Engineer: The surface this nanobody covers is mostly one helix, where exposed leucines lie among charged residues, plus a neighbouring loop. It belongs to the acetoacetate metabolism regulatory protein AtoC from Euryarchaeota.

Target: MLKLLVVEDEVELLELYDLILSKDYIVFTTESGREAIEIFDRENPEVLIVDIRLPDVSGVEVTKHAKSKNPNVAVIGVSAYRERFKEALDAGAATVIQKPFLVKQIHKVIQDVLQNKQ

Starting nanobody: EVQLVESGGGLVQPGGSLTLSCAASGFTFILIVAAWYRQAPGKKRELVAGINDDGYTKYDDSVKGRFTISRDNAKNSVYLQMNSLRAEDTAVYYCARNLDYEFGLGPWVWGQGTLVTVSS

Predicted structure:
Amino acid sequence: MLKLLVVEDEVELLELYDLILSKDYIVFTTESGREAIEIFDRENPEVLIVDIRLPDVSGVEVTKHAKSKNPNVAVIGVSAYRERFKEALDAGAATVIQKPFLVKQIHKVIQDVLQNKQ
Amino acid sequence: EVQLVESGGGLVQPGGSLTLSCAASGFTFILIVAAWYRQAPGKKRELVAGINDDGYTKYDDSVKGRFTISRDNAKNSVYLQMNSLRAEDTAVYYCARNLDYEFGLGPWVWGQGTLVTVSS
């Protein structure tokens, strides 16, 4: 099964991601951009789902780190604010989705970014 | 308006069993993720068990083998079977659901909670 890393500072939302994704993927979750970098380096996930606004290390910085370590990682940015979309894309995100979004949207977005990795 | 109502809480001796129920009203169909959380005095609300729309379940390590989450879609209900109860299971238990059509991947919808007390 493919590995996903989800970075989201709201713990209850991380728990929801885990519930909806863990049937199909090996899911790592963290509340912290700093810990996200550590987990990424250790586990080398194929997909990174990262909230752009994090209290410690921004999702933009997590994205830049991830792409520098593995240019093939598929990064999905998540933001409540459309004005943050460009900086995430410029940092190497494959796509950005706006919060709130539907549960079935995340499954489709993951499939789409994995198809585009080839 | 969606309402979640928990029931089945109460006082039970260590080693006993309880079944919690969570009924939802106010809508005709759901694509849902449901969970039970609990909150002991002075602690944060924490996940106990969750179930997704495919039937995948997840449990906190402290309750694995003792608790079972289940659902009945026809009755729009979610259950938590609690066996081998311990004093540390004492908490207010909350039903939570994420409703795809109304809230997306965002805030949970919460019930009012039902108190479970495990005491000699």
């Amino acid at each position: 099964m493919l590995k996903l890393l989800v970075v989201e500072d709201e713990v209850e939302l991380l728990e929801l991601y885990d519930l909806i994704l863990s049937k199909d993927y090996i899911v790592f979750t963290t509340e912290s951009g700093r810990e996200a970098i550590e987990i990424f380096d250790r586990e080398n996930p194929e997909v990174l789902i990262v909230d752009i606004r994090l209290p410690d290390v921004s999702g933009v910085e997590v994205t830049k780190h991830a792409k520098s370590k593995n240019p093939n990682v598929a990064v999905i940015g998540v933001s409540a604010y459309r004005e943050r979309f460009k900086e995430a894309l410029d940092a190497g995100a494959a796509t950005v989705i706006q919060k709130p979004f539907l549960v079935k949207q995340i499954h489709k977005v993951i499939q789409d970014v994995l198809q585009n990795k080839q | 308006e969606v309402q979640l109502v928990e029931s089945g809480g109460g006082l039970v001796q260590p080693g006993g069993s309880l079944t919690l129920s969570c009924a939802a009203s106010g809508f005709t169909f759901i694509l849902i993720v449901a969970a039970w959380y609990r909150q002991a005095p002075g602690k944060k609300r924490e996940l106990v068990a969750g179930i997704n729309d495919d039937g995948y379940t997840k449990y906190d390590d402290s309750v694995k083998g003792r608790f079972t989450i289940s659902r009945d879609n026809a009755k729009n209900s979610v259950y938590l079977q609690m066996n081998s109860l311990r004093a540390e299971d004492t908490a207010v238990y909350y039903c939570a659901r994420n409703l795809d059509y109304e809230f997306g991947l965002g805030p949970w919808v919460w019930g009012q909670g039902t108190l479970v007390t495990v005491s000699s």

Numbering is sequential along each chain, not an antibody scheme. How do the two meet?

Analyst: Binder V33, N98, L105 and W108 gather around target L16. Framework residues meet target E12 and E15, while CDR2 residues D54 and K58 form salt bridges with target K23 and D18. Every structure, gain, loss and tie here is a computed estimate, not a measurement. Each step makes one change to the template, the best binder so far.

Engineer: What does reversing a CDR3 charge with E102R do?

Analyst: It ties with the template in silico and is not kept. Neither side chain holds a steady contact with the target, which probably explains why the charge matters little.

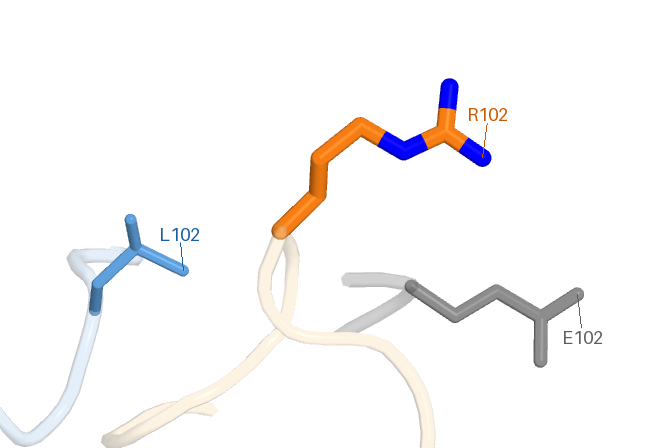
E102R near target L102, with the old binder laid onto the new pose (old side chain gray, new one orange, target residues blue). Each close-up shows one of several predicted models, with close polar atoms joined by dashes; the text goes by what most predictions agree on, which may be fewer bonds.

Engineer: And G50R, in CDR2?

Analyst: That underperforms in silico. The glycine only grazes target L19, and with arginine the binder cannot be placed reliably. There may be too little room against the helix for a long side chain.

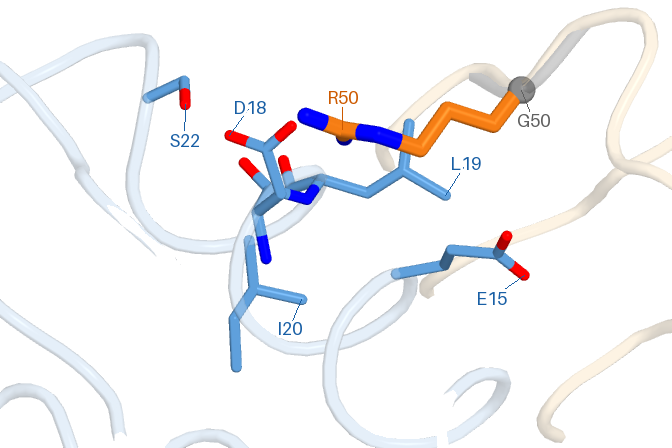
G50R laid onto the earlier pose, with target E15, D18, L19, I20 and S22.

Engineer: How does G106D fare in CDR3?

Analyst: It outperforms in silico and becomes the template. The glycine brushes target L13 and L16, whereas the aspartate has no steady partner. Around it, binder F103 takes over from L105 against target L16 and Y17 and also reaches target L13. Replacing a flexible glycine may favor a loop shape that presents the aromatic ring to this hydrophobic patch.

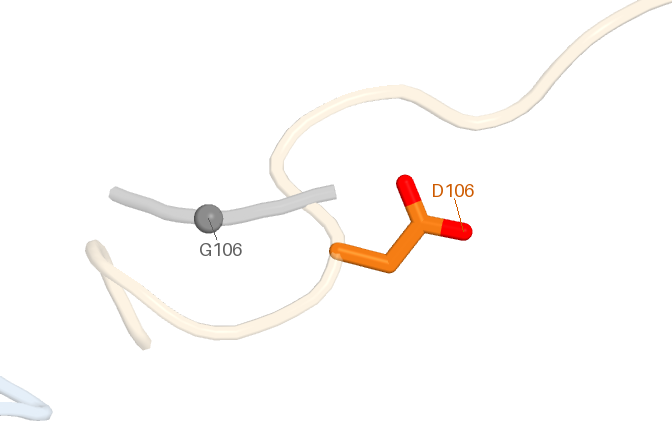
G106D, with the old binder laid onto the new pose.

Engineer: With D106 in place, what about K58R in CDR2?

Analyst: The result is level in silico, so lysine stays. Arginine lies against target D18 and makes the same salt bridge, suggesting that either positive side chain serves.

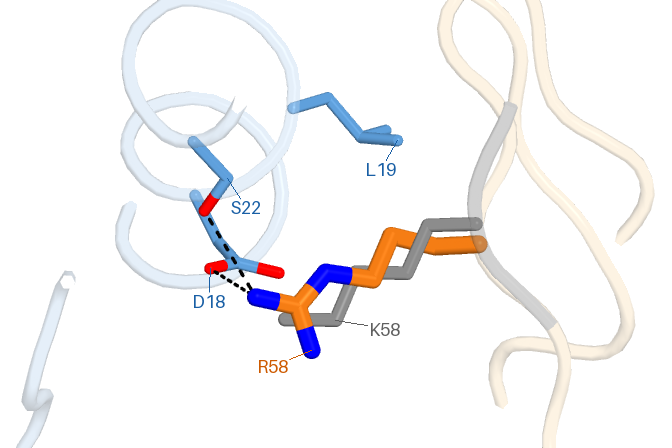
K58R beside target D18, L19 and S22.

Engineer: And K58V?

Analyst: It underperforms in silico by a wide margin. Short, uncharged valine cannot form the bridge to target D18, and no dependable pose emerges. Together with the arginine result, this points to a need for reach and positive charge.

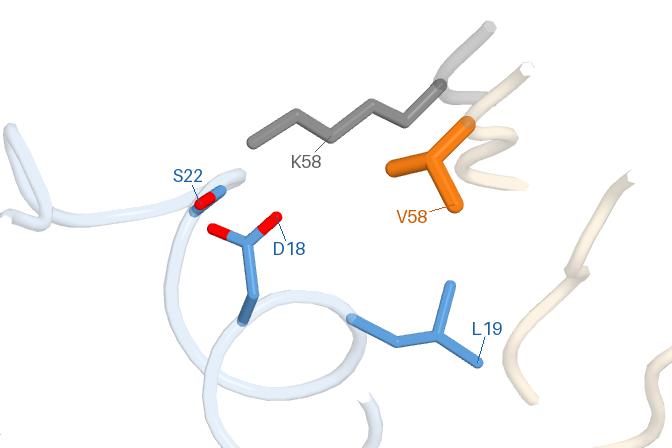
K58V with target D18, L19 and S22.

Engineer: What comes of F103D in CDR3?

Analyst: It roughly matches the template in silico and is not adopted. The phenylalanine touches target L13, L16, Y17, F101, L102 and V103, and shares a backbone hydrogen bond with that F101. Aspartate keeps no steady contact, so the contacts do not explain the tie.

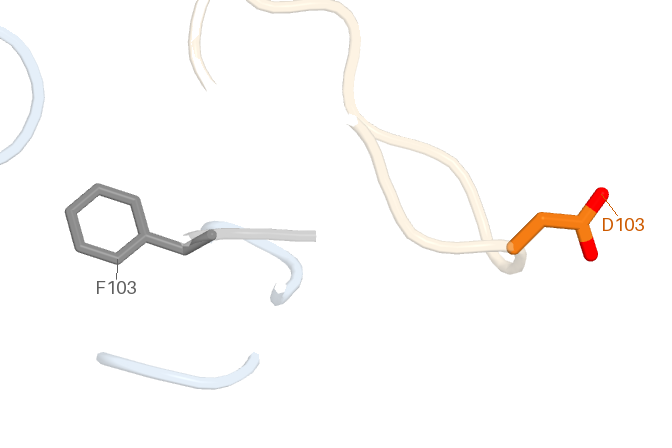
F103D, with the old binder superimposed on the new pose.

Engineer: And Y101T, in the same loop?

Analyst: This step is neutral in silico, and tyrosine remains. Either residue only skims target L102. Binder D100 gains contact with target K104 while binder F103 loses some helix packing, and these shifts may offset each other.

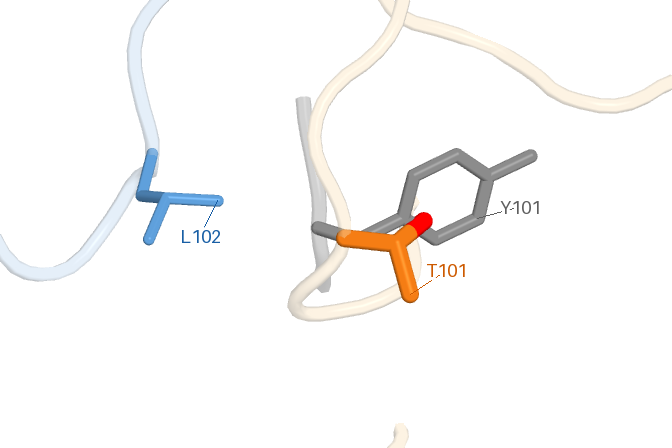
Y101T next to target L102.

Engineer: What if one CDR3 aromatic replaces another, in W108Y?

Analyst: The variant underperforms heavily in silico. Tryptophan donates a hydrogen bond to the backbone of target E12 and rests against target L16 and L19. With tyrosine the pose is uncertain, perhaps because its smaller ring and differently placed donor cannot do both jobs.

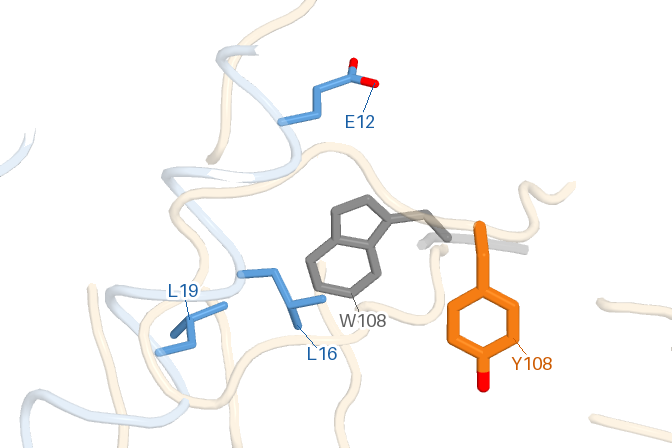
W108Y laid onto the earlier pose, with target E12, L16 and L19.

Engineer: How about D54N in CDR2?

Analyst: Little changes in silico, so the template keeps aspartate. Asparagine gives up the salt bridge to target K23 but still lies against it, and binder Y56 and D100 pick up contacts. The bridge seems dispensable, as charge pairs exposed to water often are.

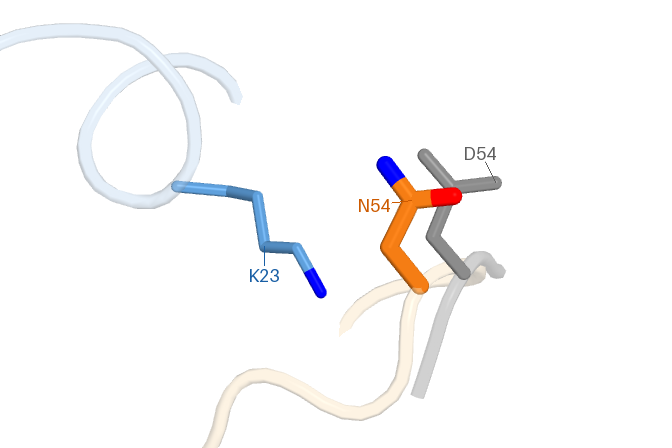
D54N beside target K23.

Engineer: Back in CDR3, what does W108N do?

Analyst: In silico it underperforms badly. No reliable pose is found. Asparagine can donate a hydrogen bond, but probably lacks the reach and broad face that let tryptophan span the target's E12 backbone and leucines.

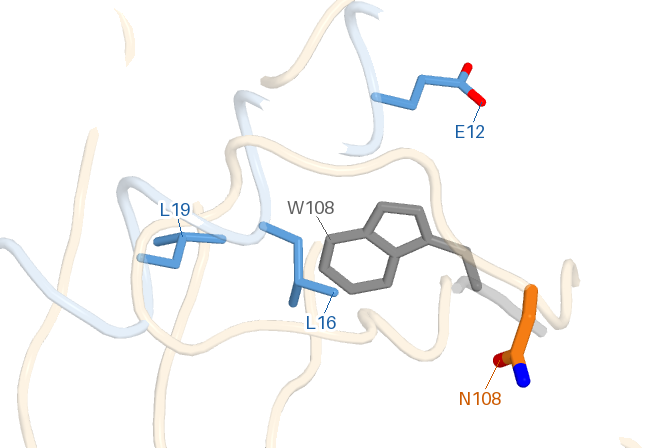
W108N placed on the earlier pose, near target E12, L16 and L19.

Engineer: And Y56D, in CDR2?

Analyst: It underperforms the template in silico. The ring rests on target S22, while aspartate hardly reaches target K23, and binder D54 loses its packing against that lysine. Losing the ring's surface, or putting a second acid near D54, could unsettle this edge.

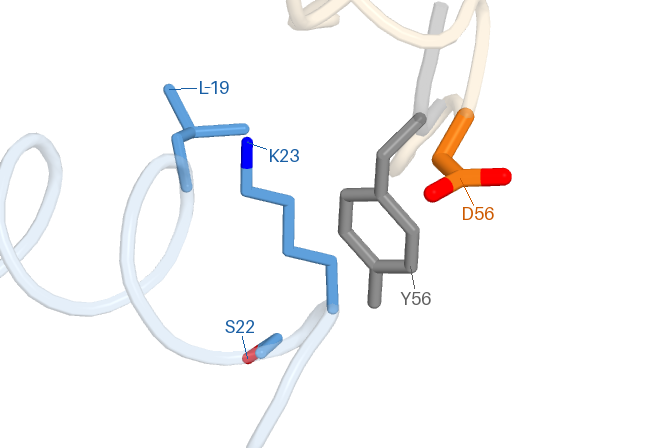
Y56D with target L19, S22 and K23.

Engineer: What happens in CDR1 with V33M?

Analyst: Methionine underperforms valine in silico. It keeps the contacts with target L16 and L19 and adds target I20, but binder W108 comes away from L19. The longer chain may crowd its neighbours, so touching more of the target need not help.

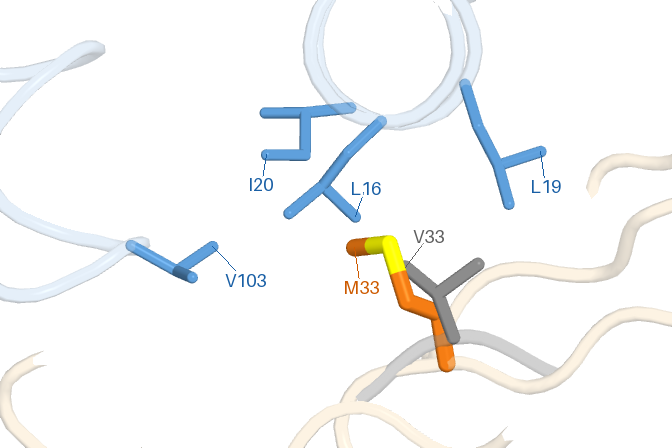
V33M among target L16, L19, I20 and V103.

Engineer: How does W108K compare?

Analyst: It underperforms sharply in silico, and the binder's placement is unresolved. Lysine might seem to suit acidic target E12, but tryptophan bonds to that residue's backbone and covers leucines. A flexible, charged chain is presumably a poor substitute for the rigid indole.

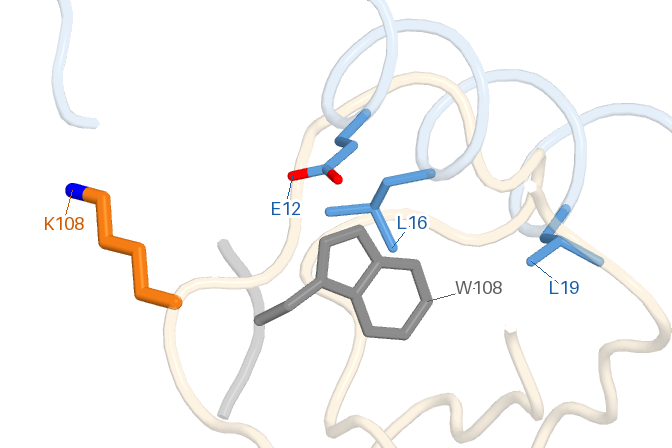
W108K overlaid on the earlier pose, with target E12, L16 and L19.

Engineer: What about L105P in CDR3?

Analyst: This outperforms in silico by a large margin, so the template now carries P105 and D106. Leucine leans on target P100, while proline merely brushes target E10, so the benefit looks indirect. Proline restricts the backbone and may hold the loop in a favorable shape. Elsewhere, binder N52 and K58 gain packing on target L19 as binder V33 and W108 lose it, and K58 adds a hydrogen bond to target S22.

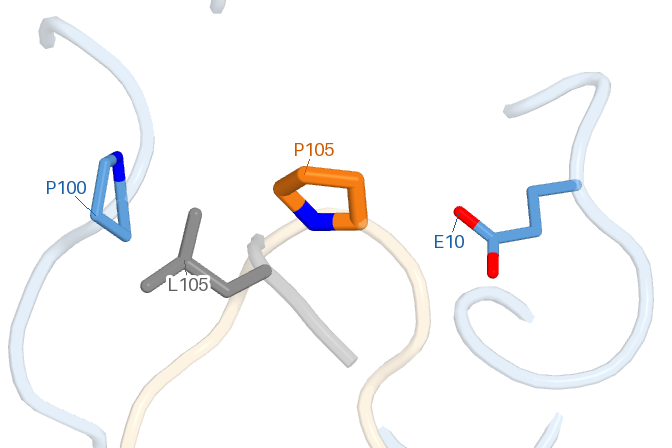
L105P with target E10 and P100.

Engineer: On that template, what does N98H do in CDR3?

Analyst: It strongly underperforms in silico. Histidine keeps asparagine's contact with target L16 and adds target V103, but the new contacts of binder N52 and K58 disappear. The bulkier ring may shift how the binder sits on the helix.

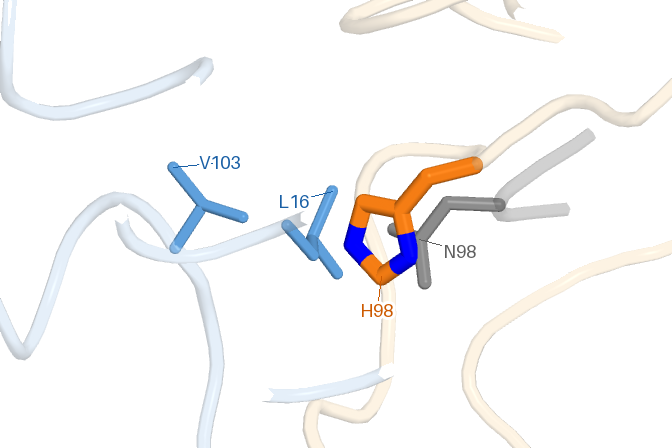
N98H beside target L16 and V103.

Engineer: And G104Y, further along the loop?

Analyst: Tyrosine underperforms glycine greatly in silico. Glycine lightly touches target E10, L13 and P100, whereas tyrosine grazes only P100. Binder F103 loses target I106, and CDR2 loses contacts too. The turn probably needs glycine's small size or backbone freedom.

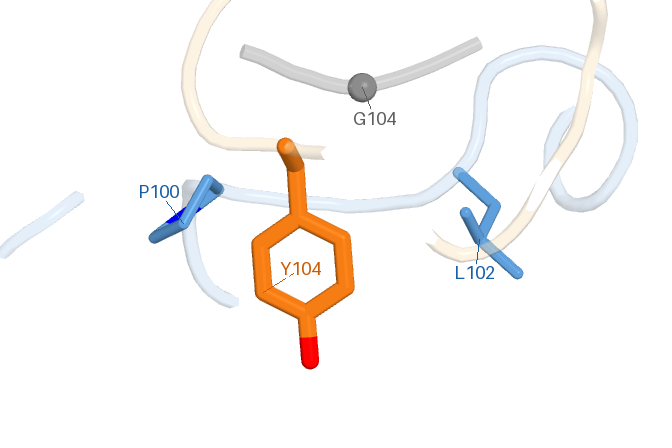
G104Y near target P100 and L102, with the old binder laid onto the new pose.

Engineer: What does F103D give on the current template?

Analyst: This time it underperforms severely in silico. The ring here sits among target L13, L16, Y17, I20, F101, V103 and I106. Aspartate holds none of them steadily, and binder Y101 loses its backbone hydrogen bond to target V103. The same change is neutral without P105, which suggests that the proline's advantage depends on seating this ring.

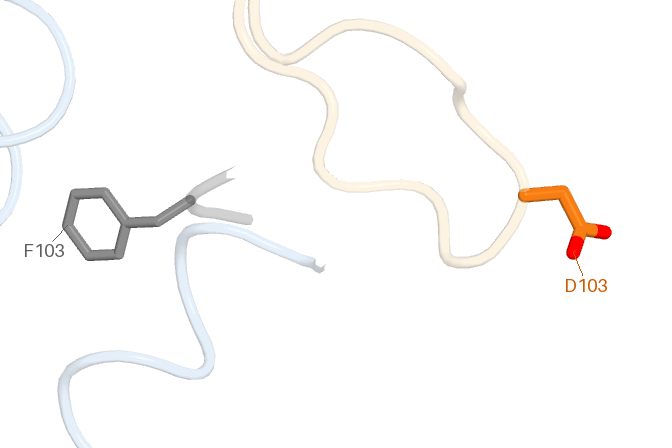
F103D in the P105 template, with the old binder laid onto the new pose.

Engineer: How about lengthening a CDR2 acid with D53E?

Analyst: It comes out even in silico and is not carried forward. Aspartate scarcely meets target I20 and glutamate has no steady partner, so there seems little to gain or lose.

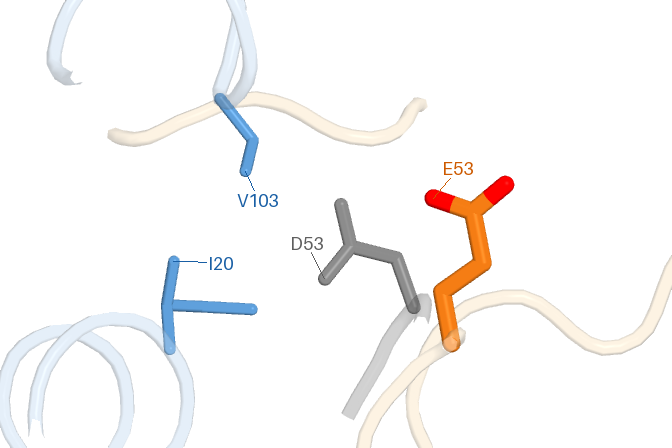
D53E with target I20 and V103.

Engineer: And E102M, in CDR3?

Analyst: The two are comparable in silico, so glutamate stays. Both lie against target P100, F101 and L102, suggesting that this contact does not depend on charge.

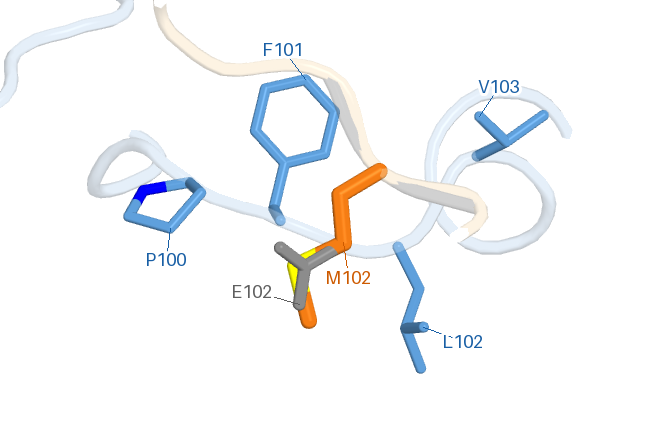
E102M beside target P100, F101, L102 and V103.

Engineer: Which design is best overall?

Analyst: The one with G106D and L105P. It far outperforms the start in silico, and its interface is predicted with confidence.

Its sequence is: EVQLVESGGGLVQPGGSLTLSCAASGFTFILIVAAWYRQAPGKKRELVAGINDDGYTKYDDSVKGRFTISRDNAKNSVYLQMNSLRAEDTAVYYCARNLDYEFGPDPWVWGQGTLVTVSS

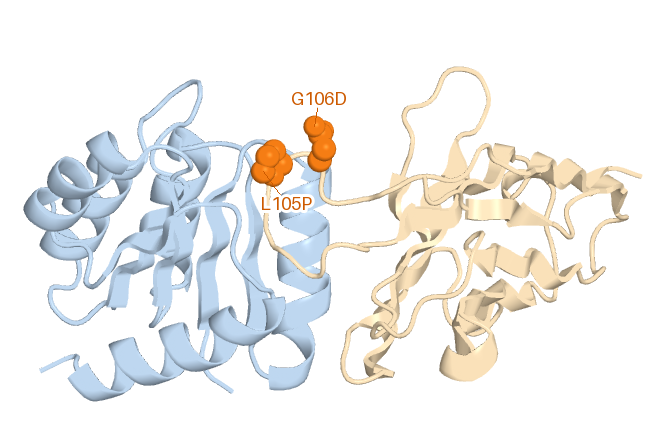
The whole final complex, with the target pale blue, the binder pale orange and the L105P and G106D side chains as orange spheres.

Engineer: So what does this target want from a binder?

Analyst: The predictions favor two aromatic anchors in CDR3. Binder F103 fills the hydrophobic patch around target L13, L16, Y17 and I20, while binder W108 covers target L16 and bonds to the backbone of target E12. Between the anchors, the favored sequence is G104, P105 and D106, apparently for loop shape. D106 makes a backbone hydrogen bond with target E10, though it also brings like charges close. The backbones of binder Y101 and F103 pair with the target's V103 and F101.

Along the helix, the predictions favor a long, positive side chain at binder position 58 for target D18, and tyrosine over aspartate at 56. Framework Y37, L47 and W110 cover target E12 and E15, but remain untested. Binder positions 53, 54, 101 and 102 tolerate the substitutions tried.

The changes to avoid are added bulk at binder positions 33, 50, 98 and 104, replacing W108, valine at 58, and aspartate at 103 once P105 is present. That last case shows why tolerance on one template needs checking again when a neighbouring residue changes.